# A minibinder against a bacterial NIPSNAP family protein

The binder covers a surface of this bacterial NIPSNAP family protein made of an exposed β-strand edge, the adjoining sheet face and nearby helices. Hydrophobic side chains lie there alongside several arginines. Every structure here is computed, and any effect on binding is a prediction rather than a measurement.

Target sequence: MIYELRIYTCKPGSVNKVLQMWRERGRAMLEPYFGMVGQWVGESGTCNQIYTLWAFKDLNHRQEARQALLKHPGFAEYLEECRQHYVTQEAVFLSPTELSPLK

Starting binder sequence: HRSLAEISGEIFVKLLYEAQKENESKGLSALMKLVRALLAELGYNPDKAQLVVTFRDGLVSKIKITVAGQEYIIRFSKEDKERLKPFSEDFN

Predicted complex (target, then binder):
């Protein structure tokens, strides 16, 4: 398995709106293609951050999942609306250690 | 190239498009595959490296590679950022 941690730095006051859009629209669009391990909001350090951890079998699986998601009805509009709330995004690619409960 | 420190943003973009001709991978997956291939060619274990991609305004603005206790940062000119647009994934 390969993991991707997405870190979204949102504009001040936008975190709850982004989470609402995820709850109401984004989850249904992404979950058929992307396996969410978890989602967190930042409690300390940099404010206005959302952390989402995704799992893929491998990079080929990730590419196939992305291609399918890009064809999903309404996804382009959802992306554009979400982008208005972000300052930056980071994608951190992770491999599990032998000690990880998730392999 | 003899080291990660010698890979500029311009060189990275050229390598990415050359690799795409052979592989037809797209998005961040294509970027990851190139980085892993570069690491292996330079004698690193790609599985012991960390890749962080930063997006600003819908474009890749910075790539950070951490391997063997060292950090390497690739930054892109405005022109090169536009050429990276097909590999940008500022969604999820």
């Amino acid at each position: 398995m390969i993991y991707e941690l997405r870190i979204y730095t949102c504009k001040p006051g936008s975190v709850n709106k982004v989470l609402q859009m995820w709850r109401e629209r984004g989850r249904a669009m992404l979950e058929p293609y992307f396996g969410m391990v978890g989602q967190w909001v930042g409690e300390s350090g940099t404010c206005n951050q959302i952390y989402t951890l995704w799992a893929f079998k491998d990079l080929n699986h990730r590419q196939e999942a992305r291609q399918a998601l890009l064809k999903h009805p309404g996804f382009a509009e959802y992306l554009e609306e979400c982008r208005q709330h972000y300052v930056t995004q980071e994608a951190v690619f992770l491999s599990p250690t032998e000690l990880s409960p998730l392999k | 190239h003899r080291s990660l420190a010698e890979i500029s943003g311009e060189i990275f973009v050229k390598l990415l498009y050359e690799a795409q001709k052979e592989n037809e991978s797209k998005g961040l997956s294509a970027l990851m595959k190139l980085v892993r291939a570069l690491l292996a060619e330079l004698g690193y274990n790609p599985d012991k490296a960390q890749l962080v991609v930063t997006f600003r305004d819908g474009l890749v603005s910075k790539i950070k590679i951490t391997v063997a206790g060292q950090e390497y940062i690739i930054r892109f000119s405005k022109e090169d950022k536009e050429r990276l647009k097909p590999f940008s994934e500022d969604f999820n």

The 92-residue binder meets the target through its second helix and the loop before it, its first strand and its C-terminal tail. Each variant is made from the parent, the best design so far, and compared with it.

## The tail and the paired strand

Replacing aspartate 90 with glutamate in the binder's tail leaves predicted affinity about the same. Asp90 forms a salt bridge with target Arg83, whereas the longer Glu90 hydrogen-bonds to target Gln67 in a shifted pose. The gains and losses appear to balance, and the parent keeps aspartate.

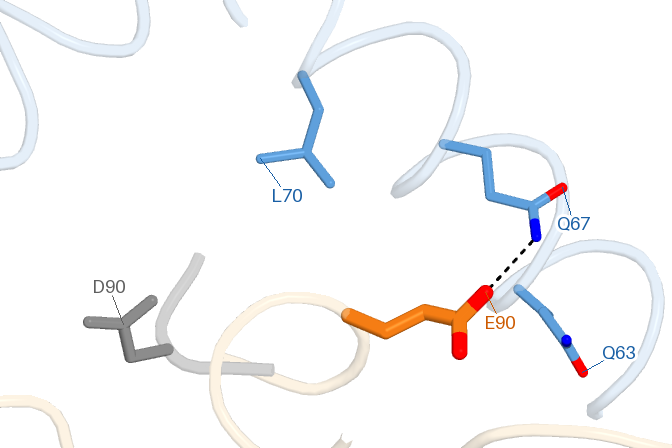
Aspartate 90 to glutamate near target Gln63, Gln67 and Leu70, with the old binder laid onto the new pose, the old side chain gray, the new one orange and target residues blue. The close-ups each come from a single predicted structure, whose polar contacts are dashed; the discussion ignores those that don't recur across predictions.

The next variant combines methionine 32 to isoleucine in the helix with valine 53 to histidine and threonine 54 to arginine in the strand. It is a far poorer predicted binder. In the parent, Met32 rests on target Leu59 and Phe93, Val53 pairs with target Ala91, and Thr54 lies against target Glu90. The variant cannot be placed reliably, so no new contacts are available to explain the result.

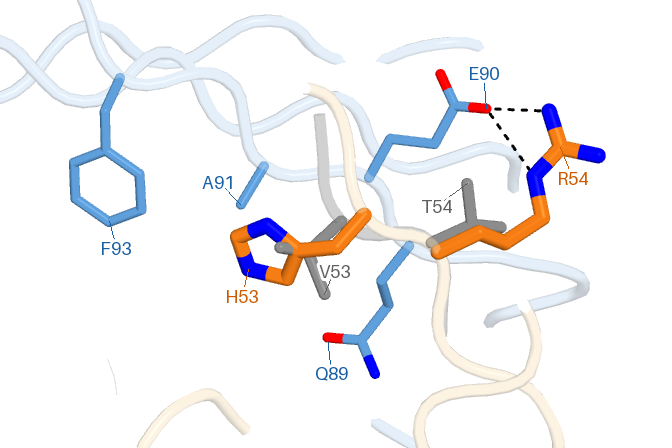
Valine 53 to histidine and threonine 54 to arginine, with target Gln89, Glu90, Ala91 and Phe93.

With valine 53 to histidine alone, predicted affinity decreases. The backbone hydrogen bond to target Ala91 survives, although binder Phe91 loses its bond to target Arg6. Histidine may suit the strand less than small, β-branched valine does. The milder outcome suggests that the other replacements added to the previous loss.

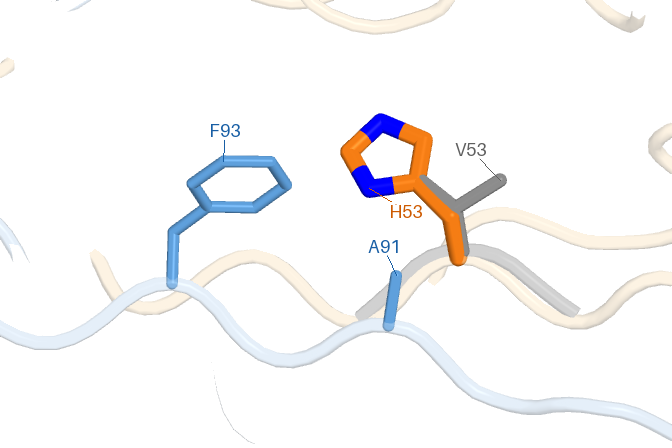
Valine 53 to histidine beside target Ala91 and Phe93.

Glutamate 89 to serine, in the tail, is predicted to be damaging. Glu89 forms salt bridges with target Arg62 and Arg66, while the short, neutral serine only grazes Arg66. Binder Ser29 and Lys33 also lose contacts. The missing charge pairing is the likely cause.

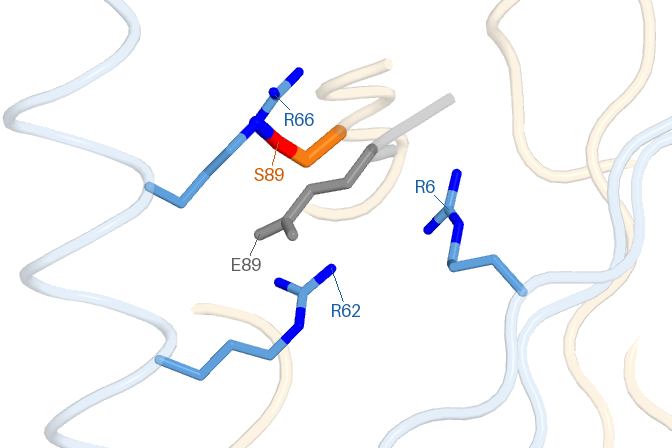
Glutamate 89 to serine, with target Arg6, Arg62 and Arg66.

Changing aspartate 90 to phenylalanine gives a variant that is inferior by the score. The salt bridge to target Arg83 disappears and the pose moves, leaving Phe90 against target Gln63 and Gln67 with a backbone hydrogen bond to Arg62. Glutamate loses the same bridge at no evident cost, so an aromatic ring in polar surroundings may be part of the problem.

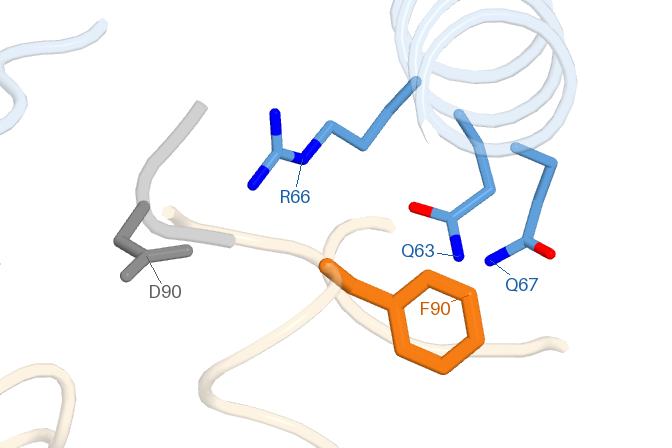
Aspartate 90 to phenylalanine, overlaid in the new pose near target Gln63, Arg66 and Gln67.

## The second helix and the loops

Serine 29 to tryptophan in the helix comes with serine 88 to asparagine and glutamate 89 to glutamine in the tail. Predicted affinity decreases. Trp29 keeps the hydrogen bond to the backbone of target Leu59 but lacks serine's bond to Arg62. Binder Asn88 makes no lasting contact, and neutral Gln89 forms neither of glutamate's salt bridges. This fits a need for charge at position 89, though the effects cannot be separated.

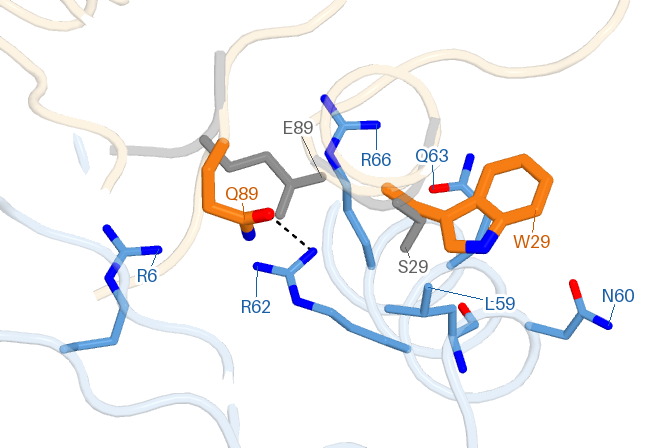
Glutamate 89 to glutamine and serine 29 to tryptophan, with target Leu59, Arg62, Gln63 and Arg66.

Glutamate 24 to lysine in the loop, with serine 29 to asparagine and methionine 32 to histidine in the helix, yields a better predicted binder. Where Glu24 only brushes target Gln63, Lys24 makes a backbone hydrogen bond to it. Asn29 retains serine's hydrogen bonds and adds packing against target Leu59, while His32 takes over methionine's contacts with target Leu59 and Phe93. No single replacement can be credited, and all three pass into the new parent.

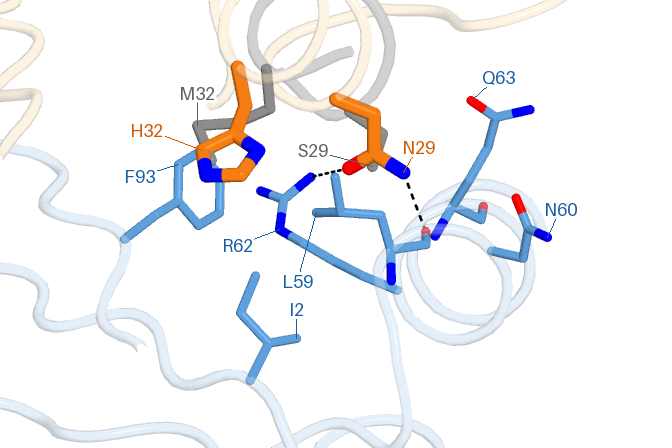
Serine 29 to asparagine and methionine 32 to histidine, with target Leu59, Arg62, Gln63 and Phe93.

Lysine 33 to leucine, further along the helix, is predicted to be advantageous. Both side chains lie against target Leu59, so the contacts alone do not explain the gain. Leucine plausibly offers a better hydrophobic partner, with no charge to keep solvated. It is carried forward.

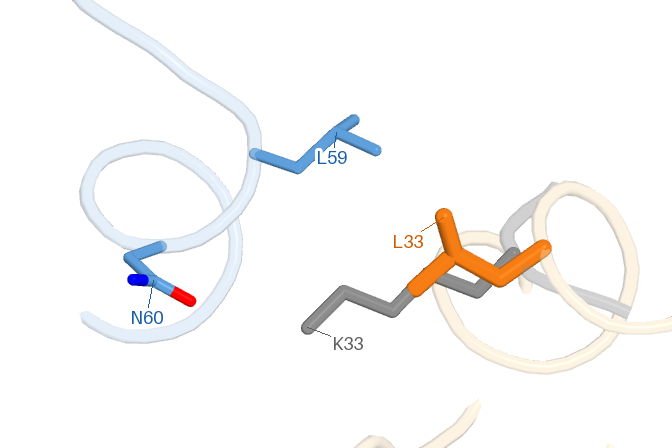
Lysine 33 to leucine beside target Leu59 and Asn60.

When leucine 28 in the same helix becomes asparagine, predicted affinity decreases sharply. Leu28 nestles against target Arg62 and Phe93, whereas Asn28 scarcely reaches target Arg62 and Gln63. A polar amide is probably a poor substitute for hydrocarbon next to the aromatic ring.

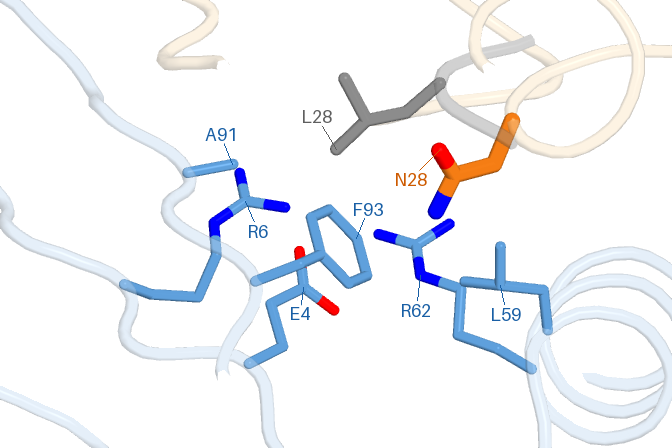
Leucine 28 to asparagine among target Leu59, Arg62, Ala91 and Phe93.

## The strand edge and the arginine patch

A variant with valine 52 to arginine and phenylalanine 55 to glutamine in the first strand, plus isoleucine 65 to leucine in the second, is inferior by the score. Arg52 turns a packing contact with target Glu90 into a salt bridge. Gln55 keeps the backbone pairing with target Gln89 but loses the ring's packing there, and binder position 65 has no stable contact either way. Lost packing may outweigh the new charge pair.

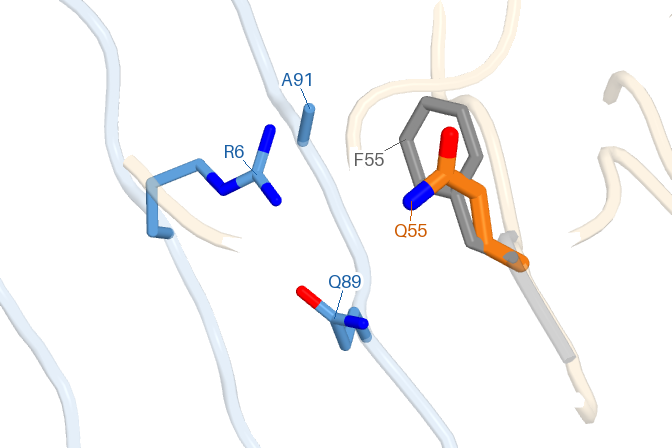
Phenylalanine 55 to glutamine, with target Arg6, Gln89 and Ala91.

Serine 25 to aspartate in the loop, together with glutamate 89 to valine and aspartate 90 to leucine in the tail, is predicted to be severely damaging. Asp25 loses a faint contact with target Gln63. The tail trades its salt bridges for packing against target Leu70 and Gln67, the pose shifts, and binder Asn29 loses its hydrogen bonds. Removing both acids probably leaves the target's arginines poorly matched.

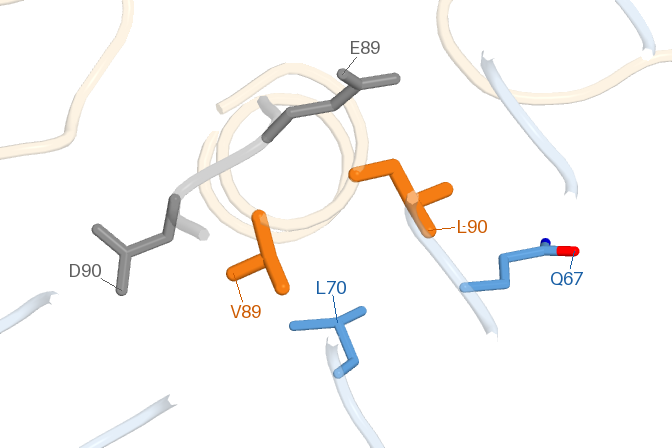
Aspartate 90 to leucine and glutamate 89 to valine, overlaid in the new pose near target Gln67 and Leu70.

Leucine 51 to lysine with valine 53 to isoleucine makes a much poorer predicted binder. Binder position 51 still only skims the target strand, and Ile53 preserves the backbone bond to target Ala91. These nearly unchanged contacts do not account for so large a loss.

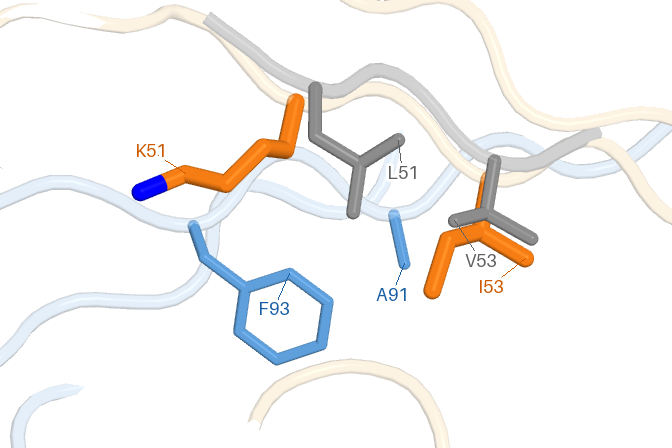
Valine 53 to isoleucine and leucine 51 to lysine beside target Ala91 and Phe93.

With valine 53 to alanine, aspartate 90 to isoleucine and phenylalanine 91 to arginine, predicted affinity decreases greatly. Ala53 maintains the strand pairing, but Ile90 cannot form the salt bridge to target Arg83. Binder Phe91 lies against target Phe75 and Leu79 in the parent. Its arginine replacement instead pairs with target Glu4, close to Arg6 and Arg62. Repulsion and lost aromatic packing may both contribute.

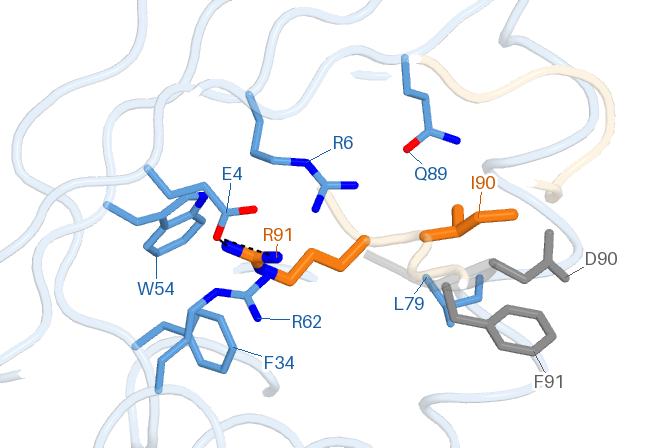
Phenylalanine 91 to arginine and aspartate 90 to isoleucine, overlaid in the new pose with target Glu4, Arg6, Arg62 and Leu79.

The combination of valine 53 to leucine and aspartate 90 to glutamate is far inferior by the score. Leu53 adds contact with target Phe93, but the binder shifts, Glu90 lacks the bridge to target Arg83, and binder Lys26, Leu28 and Asn29 each lose an interaction. Glutamate alone is tolerated in the starting design, which points tentatively to the bulkier residue at position 53.

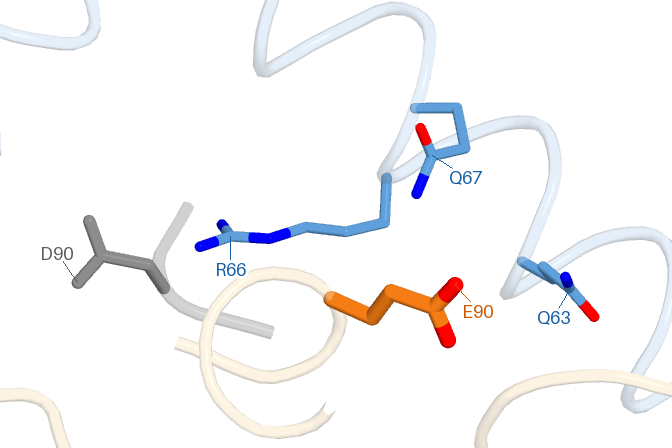
Aspartate 90 to glutamate, overlaid in the new pose near target Gln63, Arg66 and Gln67.

With leucine 51 to isoleucine and valine 53 to threonine, predicted affinity increases. Ile51 remains in light contact with target Ala91 and Val92, and Thr53 keeps the backbone pairing. Elsewhere, binder Lys26 and Phe91 gain packing against target Gln63 and Arg66, respectively. Both new residues are β-branched, which may favor the strand, and threonine stays close to valine's size. This variant becomes the parent.

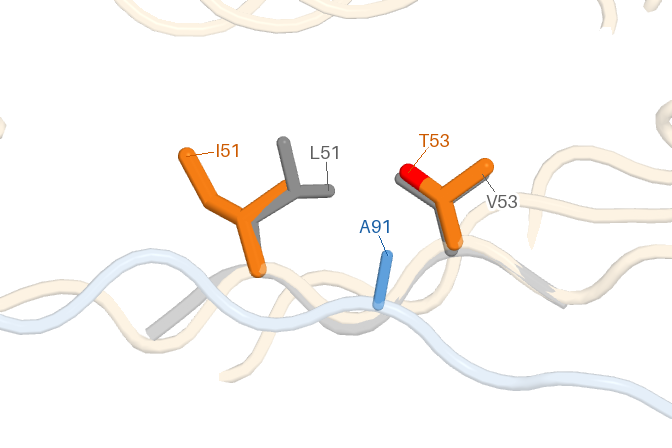
Valine 53 to threonine and leucine 51 to isoleucine beside target Ala91.

## The helix face and the C-terminus

Leucine 28 to isoleucine, paired with asparagine 92 to histidine at the C-terminus, gives a poorer predicted binder. Ile28 holds on to target Phe93 but loses Arg62. Unlike the loosely placed Asn92, His92 settles against target Tyr8 and Leu30, with a backbone hydrogen bond to Tyr8. The loss on the helix may outweigh these additions.

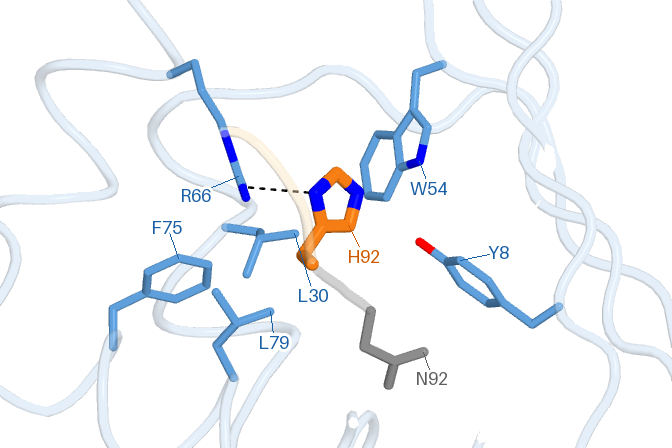
Asparagine 92 to histidine, overlaid in the new pose near target Tyr8, Leu30 and Trp54.

Leucine 28 to serine is predicted to be damaging. Serine makes only glancing contact with target Arg62 and Phe93, where leucine sits firmly. As with asparagine, the likely cost is lost hydrophobic packing.

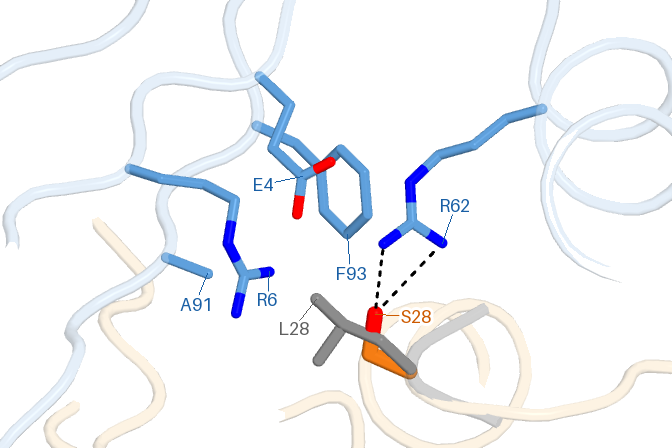
Leucine 28 to serine, with target Arg62, Ala91 and Phe93.

Histidine 32 to tyrosine with asparagine 92 to valine is predicted to be tolerated, with essentially no change. Tyr32 reaches target Leu59 as well as Phe93. Val92 makes a backbone hydrogen bond to target Tyr8 and fits against Leu30, Phe34 and Trp54. The added contacts bring no evident benefit, and the parent stands.

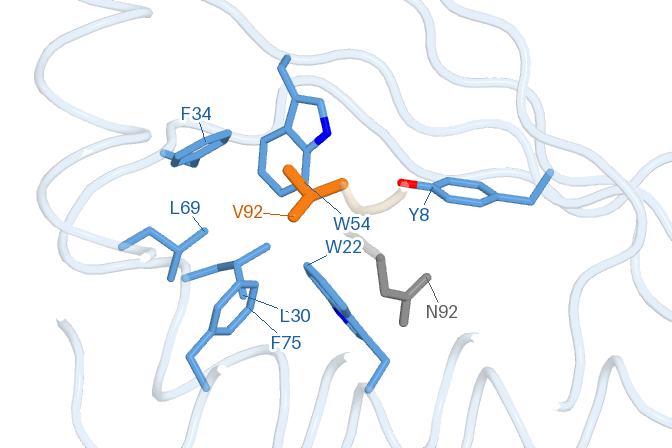
Asparagine 92 to valine among target Tyr8, Leu30, Phe34 and Trp54.

## The whole interface

The best design carries Lys24, Asn29, His32, Leu33, Ile51 and Thr53, and is a far better predicted binder than the start.

Final binder sequence: HRSLAEISGEIFVKLLYEAQKENKSKGLNALHLLVRALLAELGYNPDKAQIVTTFRDGLVSKIKITVAGQEYIIRFSKEDKERLKPFSEDFN

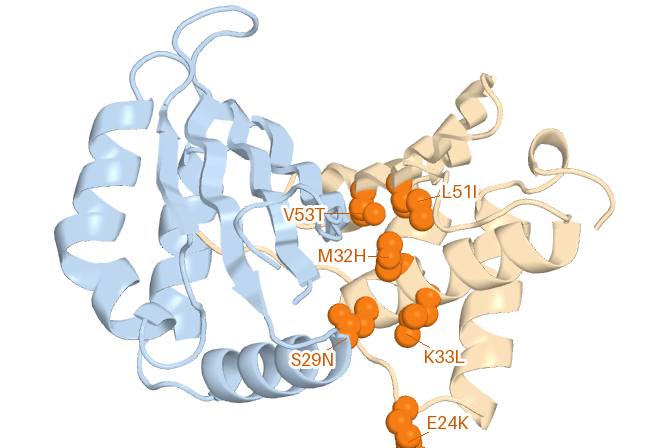
The final complex, with the target pale blue, the binder pale orange and side chains that differ from the start as orange spheres.

On the binder's helix, the predictions favor leucine at 28 against target Arg62 and Phe93, and leucine at 33 against target Leu59. Binder position 29 appears suited to a compact hydrogen-bonding residue, while 32 accommodates several side chains that cover target Phe93.

The binder's strand pairs through positions 53 and 55 with the backbone of target Ala91 and Gln89. The favored designs have valine or threonine at 53, a hydrophobic residue at 51 and phenylalanine at 55, though this evidence comes mostly from combined replacements.

In the tail, the predictions favor glutamate at 89 for target Arg62 and Arg66, and an acid at 90, where aspartate reaches target Arg83. The best design also keeps Phe91 against target Phe75 and Leu79. The predictions argue against small polar residues at binder position 28, larger side chains at 53, removal of the tail's acids and, less certainly, positive charge beside the target's arginines.